# Mutating a minibinder against a Paucilactobacillus HAD hydrolase-like protein

The target, a HAD hydrolase-like protein from Paucilactobacillus: MANLFFDFDGTIADSEPGIVNSLKYAVAELEMKELTESEYRTFIGPPIYDSVNLHYPELNDDQVQEAVQVYHERYVTVGKFDLRIFDELESTLQELKTMGNKLYTASAKPVDVLTEILEHFNLAQYFDGIYGATDEFPAKTEILKHAMEMTGSTKSDSVLIGDTMNDINGGQNNGVKTIGVTYGFGEVNGATMIVNSPSEIISAVREMF

The starting minibinder: MKLTIEEYAEELVKKYKEQFKNGESLDGDPSPEERKAMTKEQRRELLRIMREQFKKYLSDKGFLNQ

A model of the two together, with the target as the first chain:
């Protein structure tokens, strides 16, 4: 029995369309420099504020906050449901629960939006707790730490499952094992184990615990 | 000119509902020409109306508690 903390974007769902189209909306509305498709994809996982800051270093804080606000307005309207749950993901969650594990999210996506999405796709039922970004806990390291405190999870009985270095670093900063998935958006170098499909998470968890 | 913001929002929401049911990307945002034909306030109004109508659609389908 283990405590499994899932990222959402690129791990549970292919959320690229909703995120990228909402970014393109903000870029167009604010007449910002157009990015390449590969540059837009790097926004998926990290906090949007950090990614705007990275790609638009010429913007001051007020301008970055405006870009994030405009992005969010489009995202919460239509973008948040513009995604596809990865094949085999739901059956994988069901099997992991049948094995006696506790399942949680740990995502940089705002927790209220994440909860709406999980309820809409009928996935909320699989999670013993939903943890996402809040004003107090805006980034993966802090979100995971908070989630572990609230659930009484330990470093030795926990794993963070994600698709980017944001996830691998977040898990390592909290001293927990990591499963890196290759089917998402980023690199997972240094993960404790690497898997190539949602169903392979099952055997990875079985091996680790 | 041809449509009020409310009428335009209805047409766009109709497109998005169809795309959503078909598993397609929701990519029907106004074209650059259409955006230029609207003020900033009108574009914001469009989003507010779309948000309300799409949220209502999802609630009527039993997916939202907000």
């Amino acid at each position: 029995m283990a405590n499994l903390f899932f990222d959402f974007d690129g791990t549970i769902a292919d959320s690229e369309p909703g995120i990228v189209n909402s970014l393109k909306y903000a870029v167009a509305e604010l007449e910002m420099k157009e990015l390449t498709e590969s540059e837009y994809r790097t926004f998926i996982g990290p906090p949007i504020y950090d990614s705007v800051n990275l790609h638009y270093p010429e913007l001051n804080d007020d301008q970055v906050q405006e870009a994030v606000q405009v992005y969010h307005e489009r995202y919460v309207t239509v973008g948040k449901f513009d995604l596809r749950i990865f094949d085999e993901l739901e059956s994988t969650l069901q099997e992991l629960k049948t094995m006696g594990n506790k399942l949680y999210t740990a995502s940089a996506k705002p927790v209220d939006v994440l909860t709406e999405i999980l309820e809409h796709f009928n996935l909320a039922q699989y999670f013993d707790g939903i943890y996402g970004a809040t004003d107090e806990f805006p980034a993966k390291t802090e979100i995971l730490k908070h989630a572990m405190e609230m659930t009484g999870s330990t470093k030795s009985d926990s794993v963070l499952i994600g698709d980017t270095m944001n996830d691998i670093n977040g898990g390592q900063n909290n001293g927990v094992k990591t499963i890196g998935v290759t089917y998402g958006f980023g690199e997972v170098n240094g993960a404790t184990m690497i898997v190539n499909s949602p169903s392979e998470i099952i055997s990875a968890v079985r091996e680790m615990f | 000119m041809k449509l009020t913001i409310e009428e335009y929002a209805e047409e766009l929401v109709k497109k998005y509902k169809e795309q959503f049911k078909n598993g397609e990307s929701l990519d029907g945002d106004p074209s650059p020409e259409e955006r230029k034909a609207m003020t900033k306030e009108q574009r914001r109004e469009l989003l507010r109306i779309m948000r309300e109508q799409f949220k209502k659609y999802l609630s009527d389908k039993g997916f939202l508690n907000q």

Every structure and outcome here came from computer prediction, not from a lab measurement.

## Candidate 1

With p.Gln66Ile on the binder, predicted binding was flat against the template (the best design so far, initially the starting sequence). Neither glutamine nor isoleucine made steady contact with the target from the binder's tail. The template stayed.

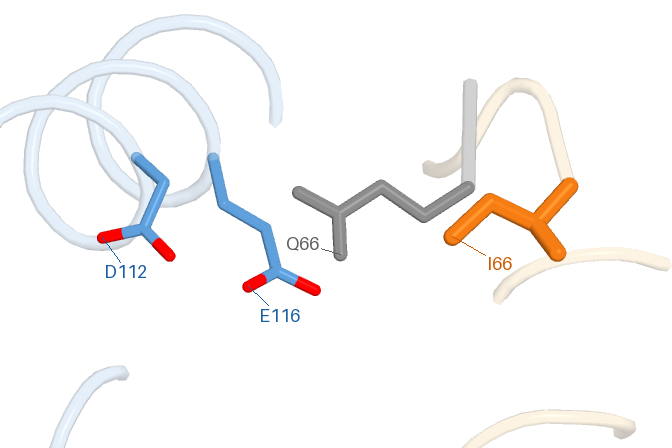
The p.Gln66Ile site with target Asp112 and Glu116, showing the old side chain in gray, the new one in orange and target residues in blue. The close-ups each come from a single predicted structure, whose polar contacts are dashed; the text goes by what most predictions agree on, which may be fewer bonds.

## Candidate 2

Basically, p.Arg35Lys pushed predicted binding downward. Arg35, in the binder's second helix, had rested against target Glu29 and formed a salt bridge with it. With lysine, the complex could not be modelled reliably. The charge was the same, so arginine's reach or its broad, hydrogen-bonding tip probably mattered. Arg35 was kept.

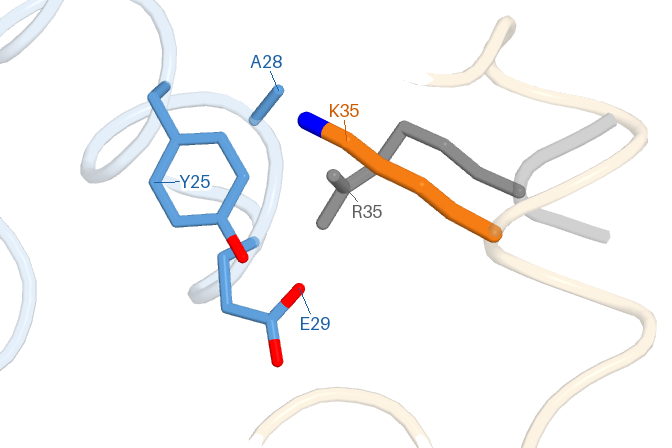
The p.Arg35Lys mutation with target Tyr25, Ala28 and Glu29.

## Candidate 3

Given p.Arg51Lys, expected binding was essentially unaltered. Both side chains lay against target Thr77 from the binder's third helix, a contact that apparently did not need arginine's tip. The mutation was not carried forward.

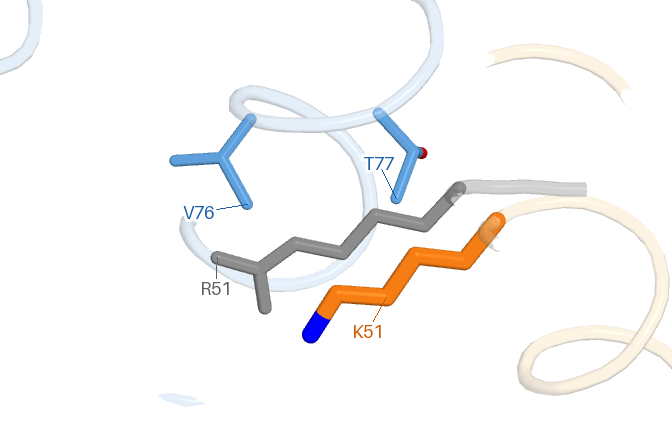
The p.Arg51Lys mutation with target Val76 and Thr77.

## Candidate 4

The predicted outcome of p.Arg43Tyr for engagement of the target was a loss. Arg43, in the third helix, had also formed a salt bridge with target Glu29. Tyrosine has no positive charge to offer that carboxylate, which may be why the binder's placement became uncertain. Arg43 stayed.

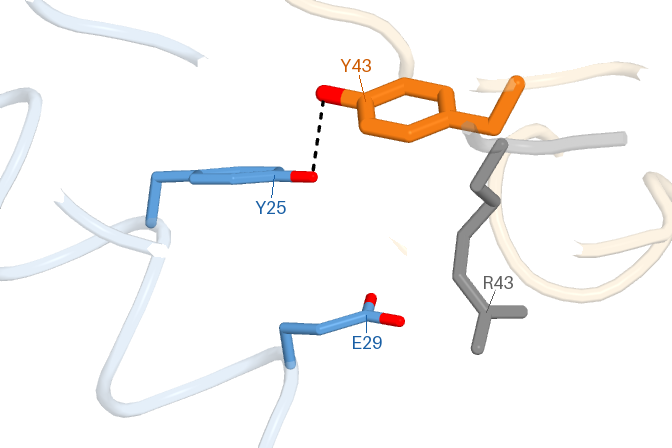
The p.Arg43Tyr mutation with target Tyr25 and Glu29.

## Candidate 5

Consider p.Arg51Glu + p.Lys55Glu + p.Phe63Tyr, which improved modelled binding. In the binder's third helix, Glu51 kept the contact with target Thr77 and added a salt bridge to target Lys80, which neither arginine nor lysine could supply. Glu55 settled against target Phe81 and His120, where Lys55 had found no steady partner. In the binder's tail, Phe63 had leaned on target His120, whereas Tyr63 only grazed His120 and Phe121.

Elsewhere, binder Arg35, Met50 and Phe54 picked up target Tyr25, Val78 and Phe81, respectively. The gains seemingly outweighed having both glutamates near the negatively charged target Glu116, though no single mutation could take the credit. This became the template.

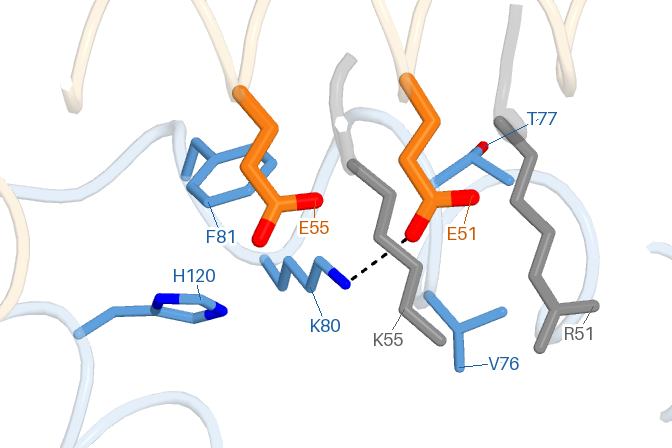
The p.Arg51Glu and p.Lys55Glu mutations with target Val76, Thr77, Lys80, Phe81 and His120.

## Candidate 6

With p.Asp27Thr on the binder, computed binding stayed level with the template. Either residue merely brushed target Asn21 from the loop after the first helix. Binder Met50 lost its contact with target Val78, at no evident cost. The template was unchanged.

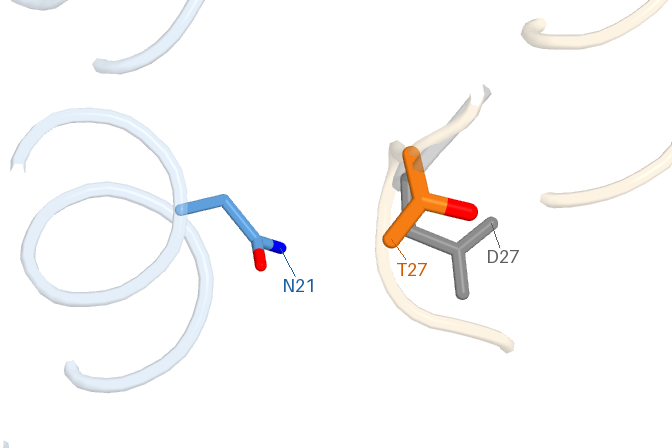
The p.Asp27Thr mutation with target Asn21.

## Candidate 7

Basically, p.Leu26Val lowered predicted binding. Leu26, in that same loop, had nestled against target Val78 and Asp82, with backbone hydrogen bonds to target Arg74 and Asp82. Valine gave no dependable model of the complex. Being shorter and branched next to the backbone, it may have filled the site poorly or disturbed those bonds. Leu26 was retained.

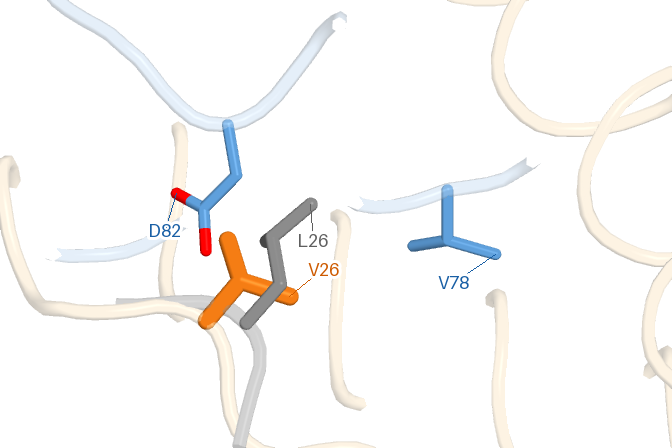
The p.Leu26Val mutation with target Val78 and Asp82.

## Candidate 8

Given p.Phe54Leu, expected binding was about the same. Leucine took over the third helix's contact with target Phe81, suggesting that a hydrophobic side chain sufficed without a ring. In the binder's tail, Leu64 lost touch with target Phe81 and Asn65 lost its backbone hydrogen bond to target His120. The template kept Phe54.

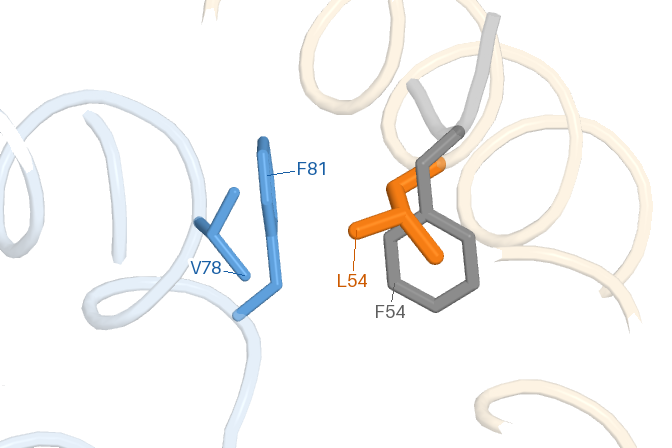
The p.Phe54Leu mutation with target Val78 and Phe81.

## Candidate 9

The predicted outcome of p.Leu26Glu + p.Glu51Thr was a large loss, and the binder could not be placed with any certainty. Glu26 would put a negative charge where leucine had met target Val78 and the acidic Asp82, while Thr51 could not maintain the salt bridge to target Lys80. Either or both could have been responsible, and the pair was discarded.

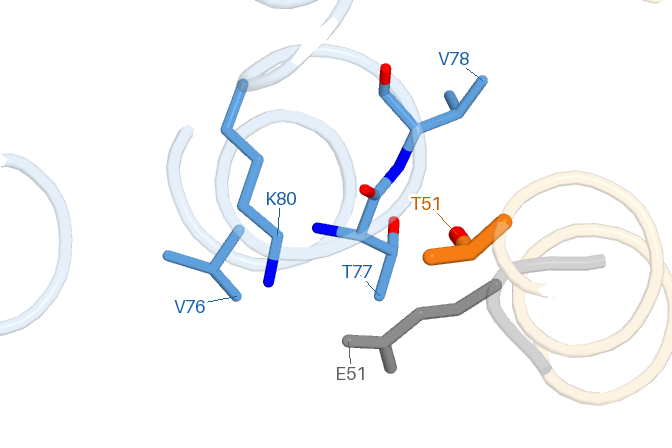
The p.Glu51Thr mutation with target Val76, Thr77, Val78 and Lys80.

## Candidate 10

Consider p.Tyr16Ile + p.Leu47Phe, which worsened modelled binding. Tyr16, in the binder's first helix, had lain against target Val78, while Leu47, in the third, had fitted among target Tyr25, Glu73, Arg74 and Thr77. The new complex was too uncertain to show whether shrinking one side chain or enlarging the other did the harm. Neither was adopted.

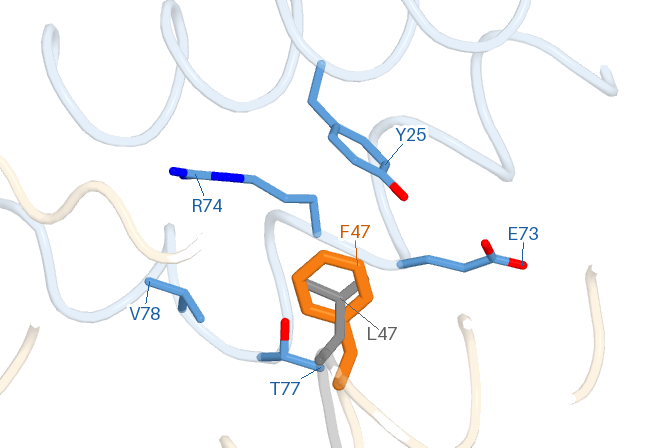
The p.Leu47Phe mutation with target Tyr25, Glu73, Arg74, Thr77 and Val78.

## Candidate 11

With p.Ser25Thr + p.Arg43Tyr + p.Tyr63Val on the binder, predicted binding was down against the template. Loop residue Ser25 had hydrogen-bonded to target Asn21, Arg43 had paired with target Glu29, and Tyr63 had skimmed target His120 and Phe121. No trustworthy arrangement emerged. Since p.Arg43Tyr had already hurt alone, it was the likeliest cause, though the others were not cleared. The template stood.

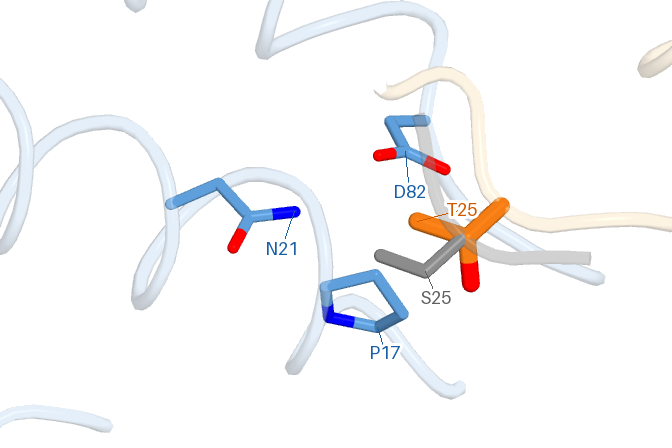
The p.Ser25Thr mutation with target Pro17, Asn21 and Asp82.

## Candidate 12

Basically, p.Ser25Gln + p.Gln66Met sent predicted binding downward. Binder Gln25 preserved serine's hydrogen bond to target Asn21 and also reached target Pro17. In the tail, Met66 lightly touched target Asn122, where glutamine had no steady contact. These contacts did not explain the decline, and both mutations were dropped.

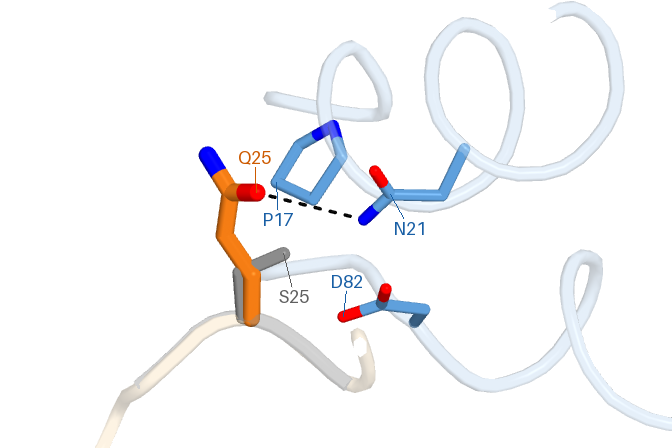
The p.Ser25Gln mutation with target Pro17, Asn21 and Asp82.

## Candidate 13

Given p.Leu47Phe alone, expected binding was little changed. Phenylalanine kept leucine's contacts with target Tyr25, Arg74 and Thr77 and traded Glu73 for Val78, which binder Met50 no longer touched. The site evidently had room for a ring, pointing to p.Tyr16Ile, alone or in combination, as the problem in candidate 10. The template kept Leu47.

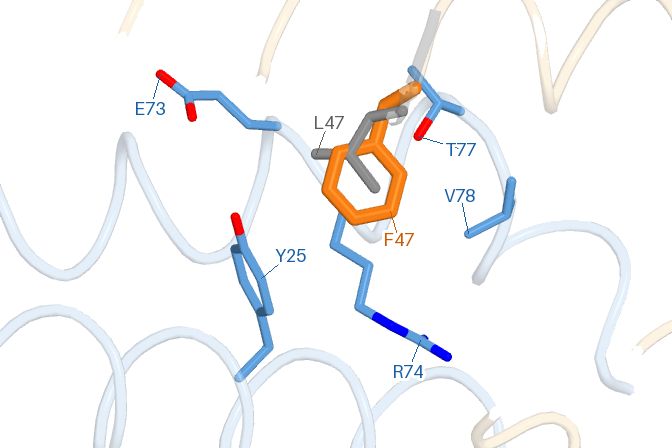
The p.Leu47Phe mutation with target Tyr25, Glu73, Arg74, Thr77 and Val78.

## Candidate 14

The predicted outcome of p.Leu12Tyr was an improvement. Neither residue at this first-helix position steadily touched the target, but the interface shifted. Binder Tyr16 gained a hydrogen bond to target Arg74, binder Lys36 a salt bridge to target Glu31, and binder Arg44 a contact with target Glu73. Binder Arg35 no longer rested against target Glu29, though their salt bridge remained, and binder Leu64 left target Phe81.

The larger ring may have acted indirectly, by adjusting how the binder's helices sat together. This became the template.

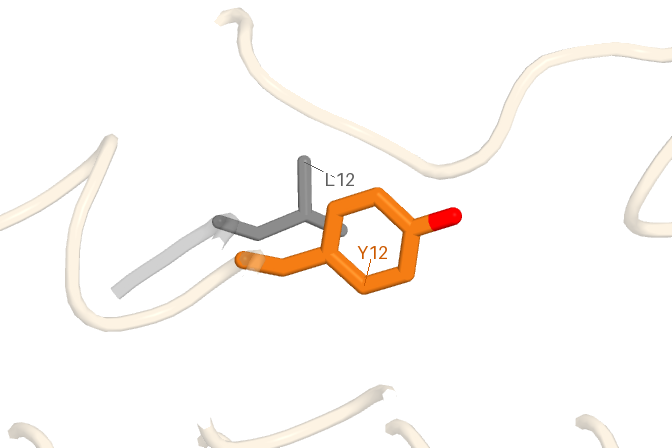
The p.Leu12Tyr mutation, with no target residue close enough to draw.

## Candidate 15

Consider p.Asp27Thr on this new template, which left modelled binding about where it was. The loop's aspartate had faint contacts with target Asn21 and Arg74, and threonine retained only the one with Asn21. The negative charge again seemed dispensable, but the template stayed as it was.

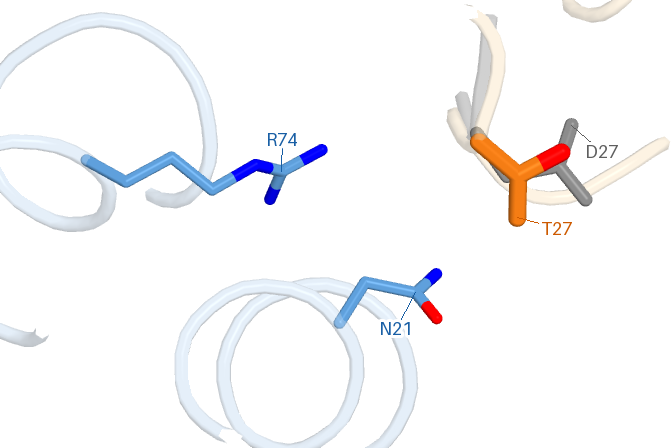
The p.Asp27Thr mutation with target Asn21 and Arg74.

## Candidate 16

With p.Ser59Lys on the binder, predicted binding was up against the template. Serine, late in the third helix, had no steady target partner, whereas lysine just reached target His120. Binder Leu64 also returned to target Phe81. So light a touch from lysine suggested that the benefit came partly from settling the nearby tail. The mutation joined the template.

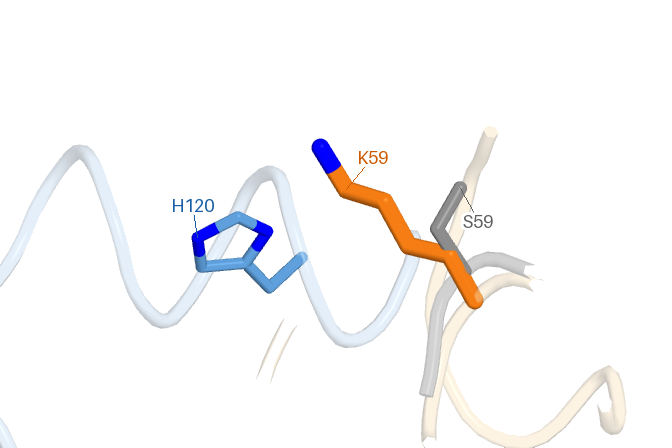
The p.Ser59Lys mutation with target His120.

## Candidate 17

Basically, p.Gly28Ala + p.Tyr57Trp pushed predicted binding upward. Neither binder position made steady target contact before or after, so the contacts offered no explanation. Alanine may have stiffened the loop holding Leu26, and tryptophan may have helped anchor the third helix within the binder, but their effects were not separated. Both were kept.

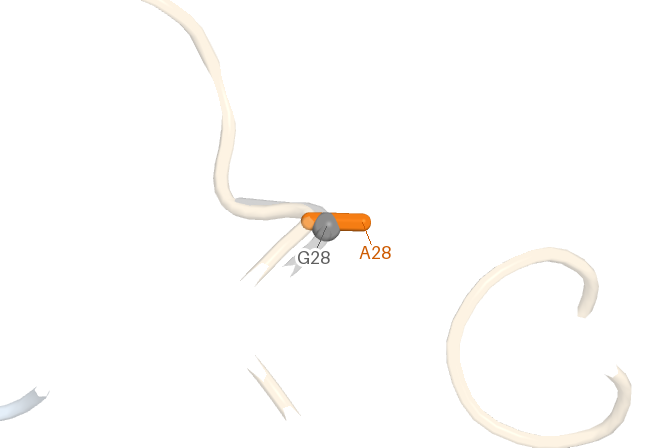
The p.Gly28Ala mutation, with no target residue close enough to draw.

## What the predictions favored

Candidate 17 was the best design overall, with a confidently modelled interface and far better predicted binding than the start. It carried p.Leu12Tyr + p.Gly28Ala + p.Arg51Glu + p.Lys55Glu + p.Tyr57Trp + p.Ser59Lys + p.Phe63Tyr.

Its sequence: MKLTIEEYAEEYVKKYKEQFKNGESLDADPSPEERKAMTKEQRRELLRIMEEQFEKWLKDKGYLNQ

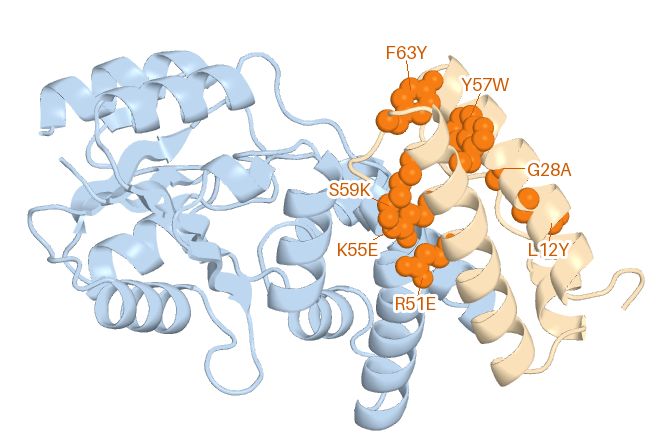
The final complex, with the target in pale blue, the binder in pale orange and side chains that differ from the start as orange spheres.

The predictions favored hydrophobic side chains along the target helix bearing Arg74, Thr77, Val78 and Phe81. Binder positions 47 and 54 accepted leucine or phenylalanine, and Leu58 and Leu64 helped cover target Phe81. Binder position 26 preferred leucine, with its backbone bonded to target Arg74 and Asp82. Binder Tyr16 offered both a ring for target Val78 and a hydrogen bond for target Arg74.

Around that core, they favored complementary charges: binder Arg35 and Arg43 for target Glu29, binder Asp29 for target Arg74, binder Lys36 for target Glu31, binder Arg44 for target Glu73, and binder Glu51 for target Lys80. Binder Glu55 and the backbone of Asn65 hydrogen-bonded to target His120. Some of these pairings were never tested individually. Tyr12, Lys59 and the Ala28 and Trp57 pair helped with little or no direct contact, so the binder's own structure probably counted too.

The predictions argued against replacing either arginine facing target Glu29, even with lysine at position 35, and against valine at binder position 26. They also disfavored candidates carrying Glu26, Ile16, Thr51 or a replacement for Ser25, although those mutations were only seen alongside others.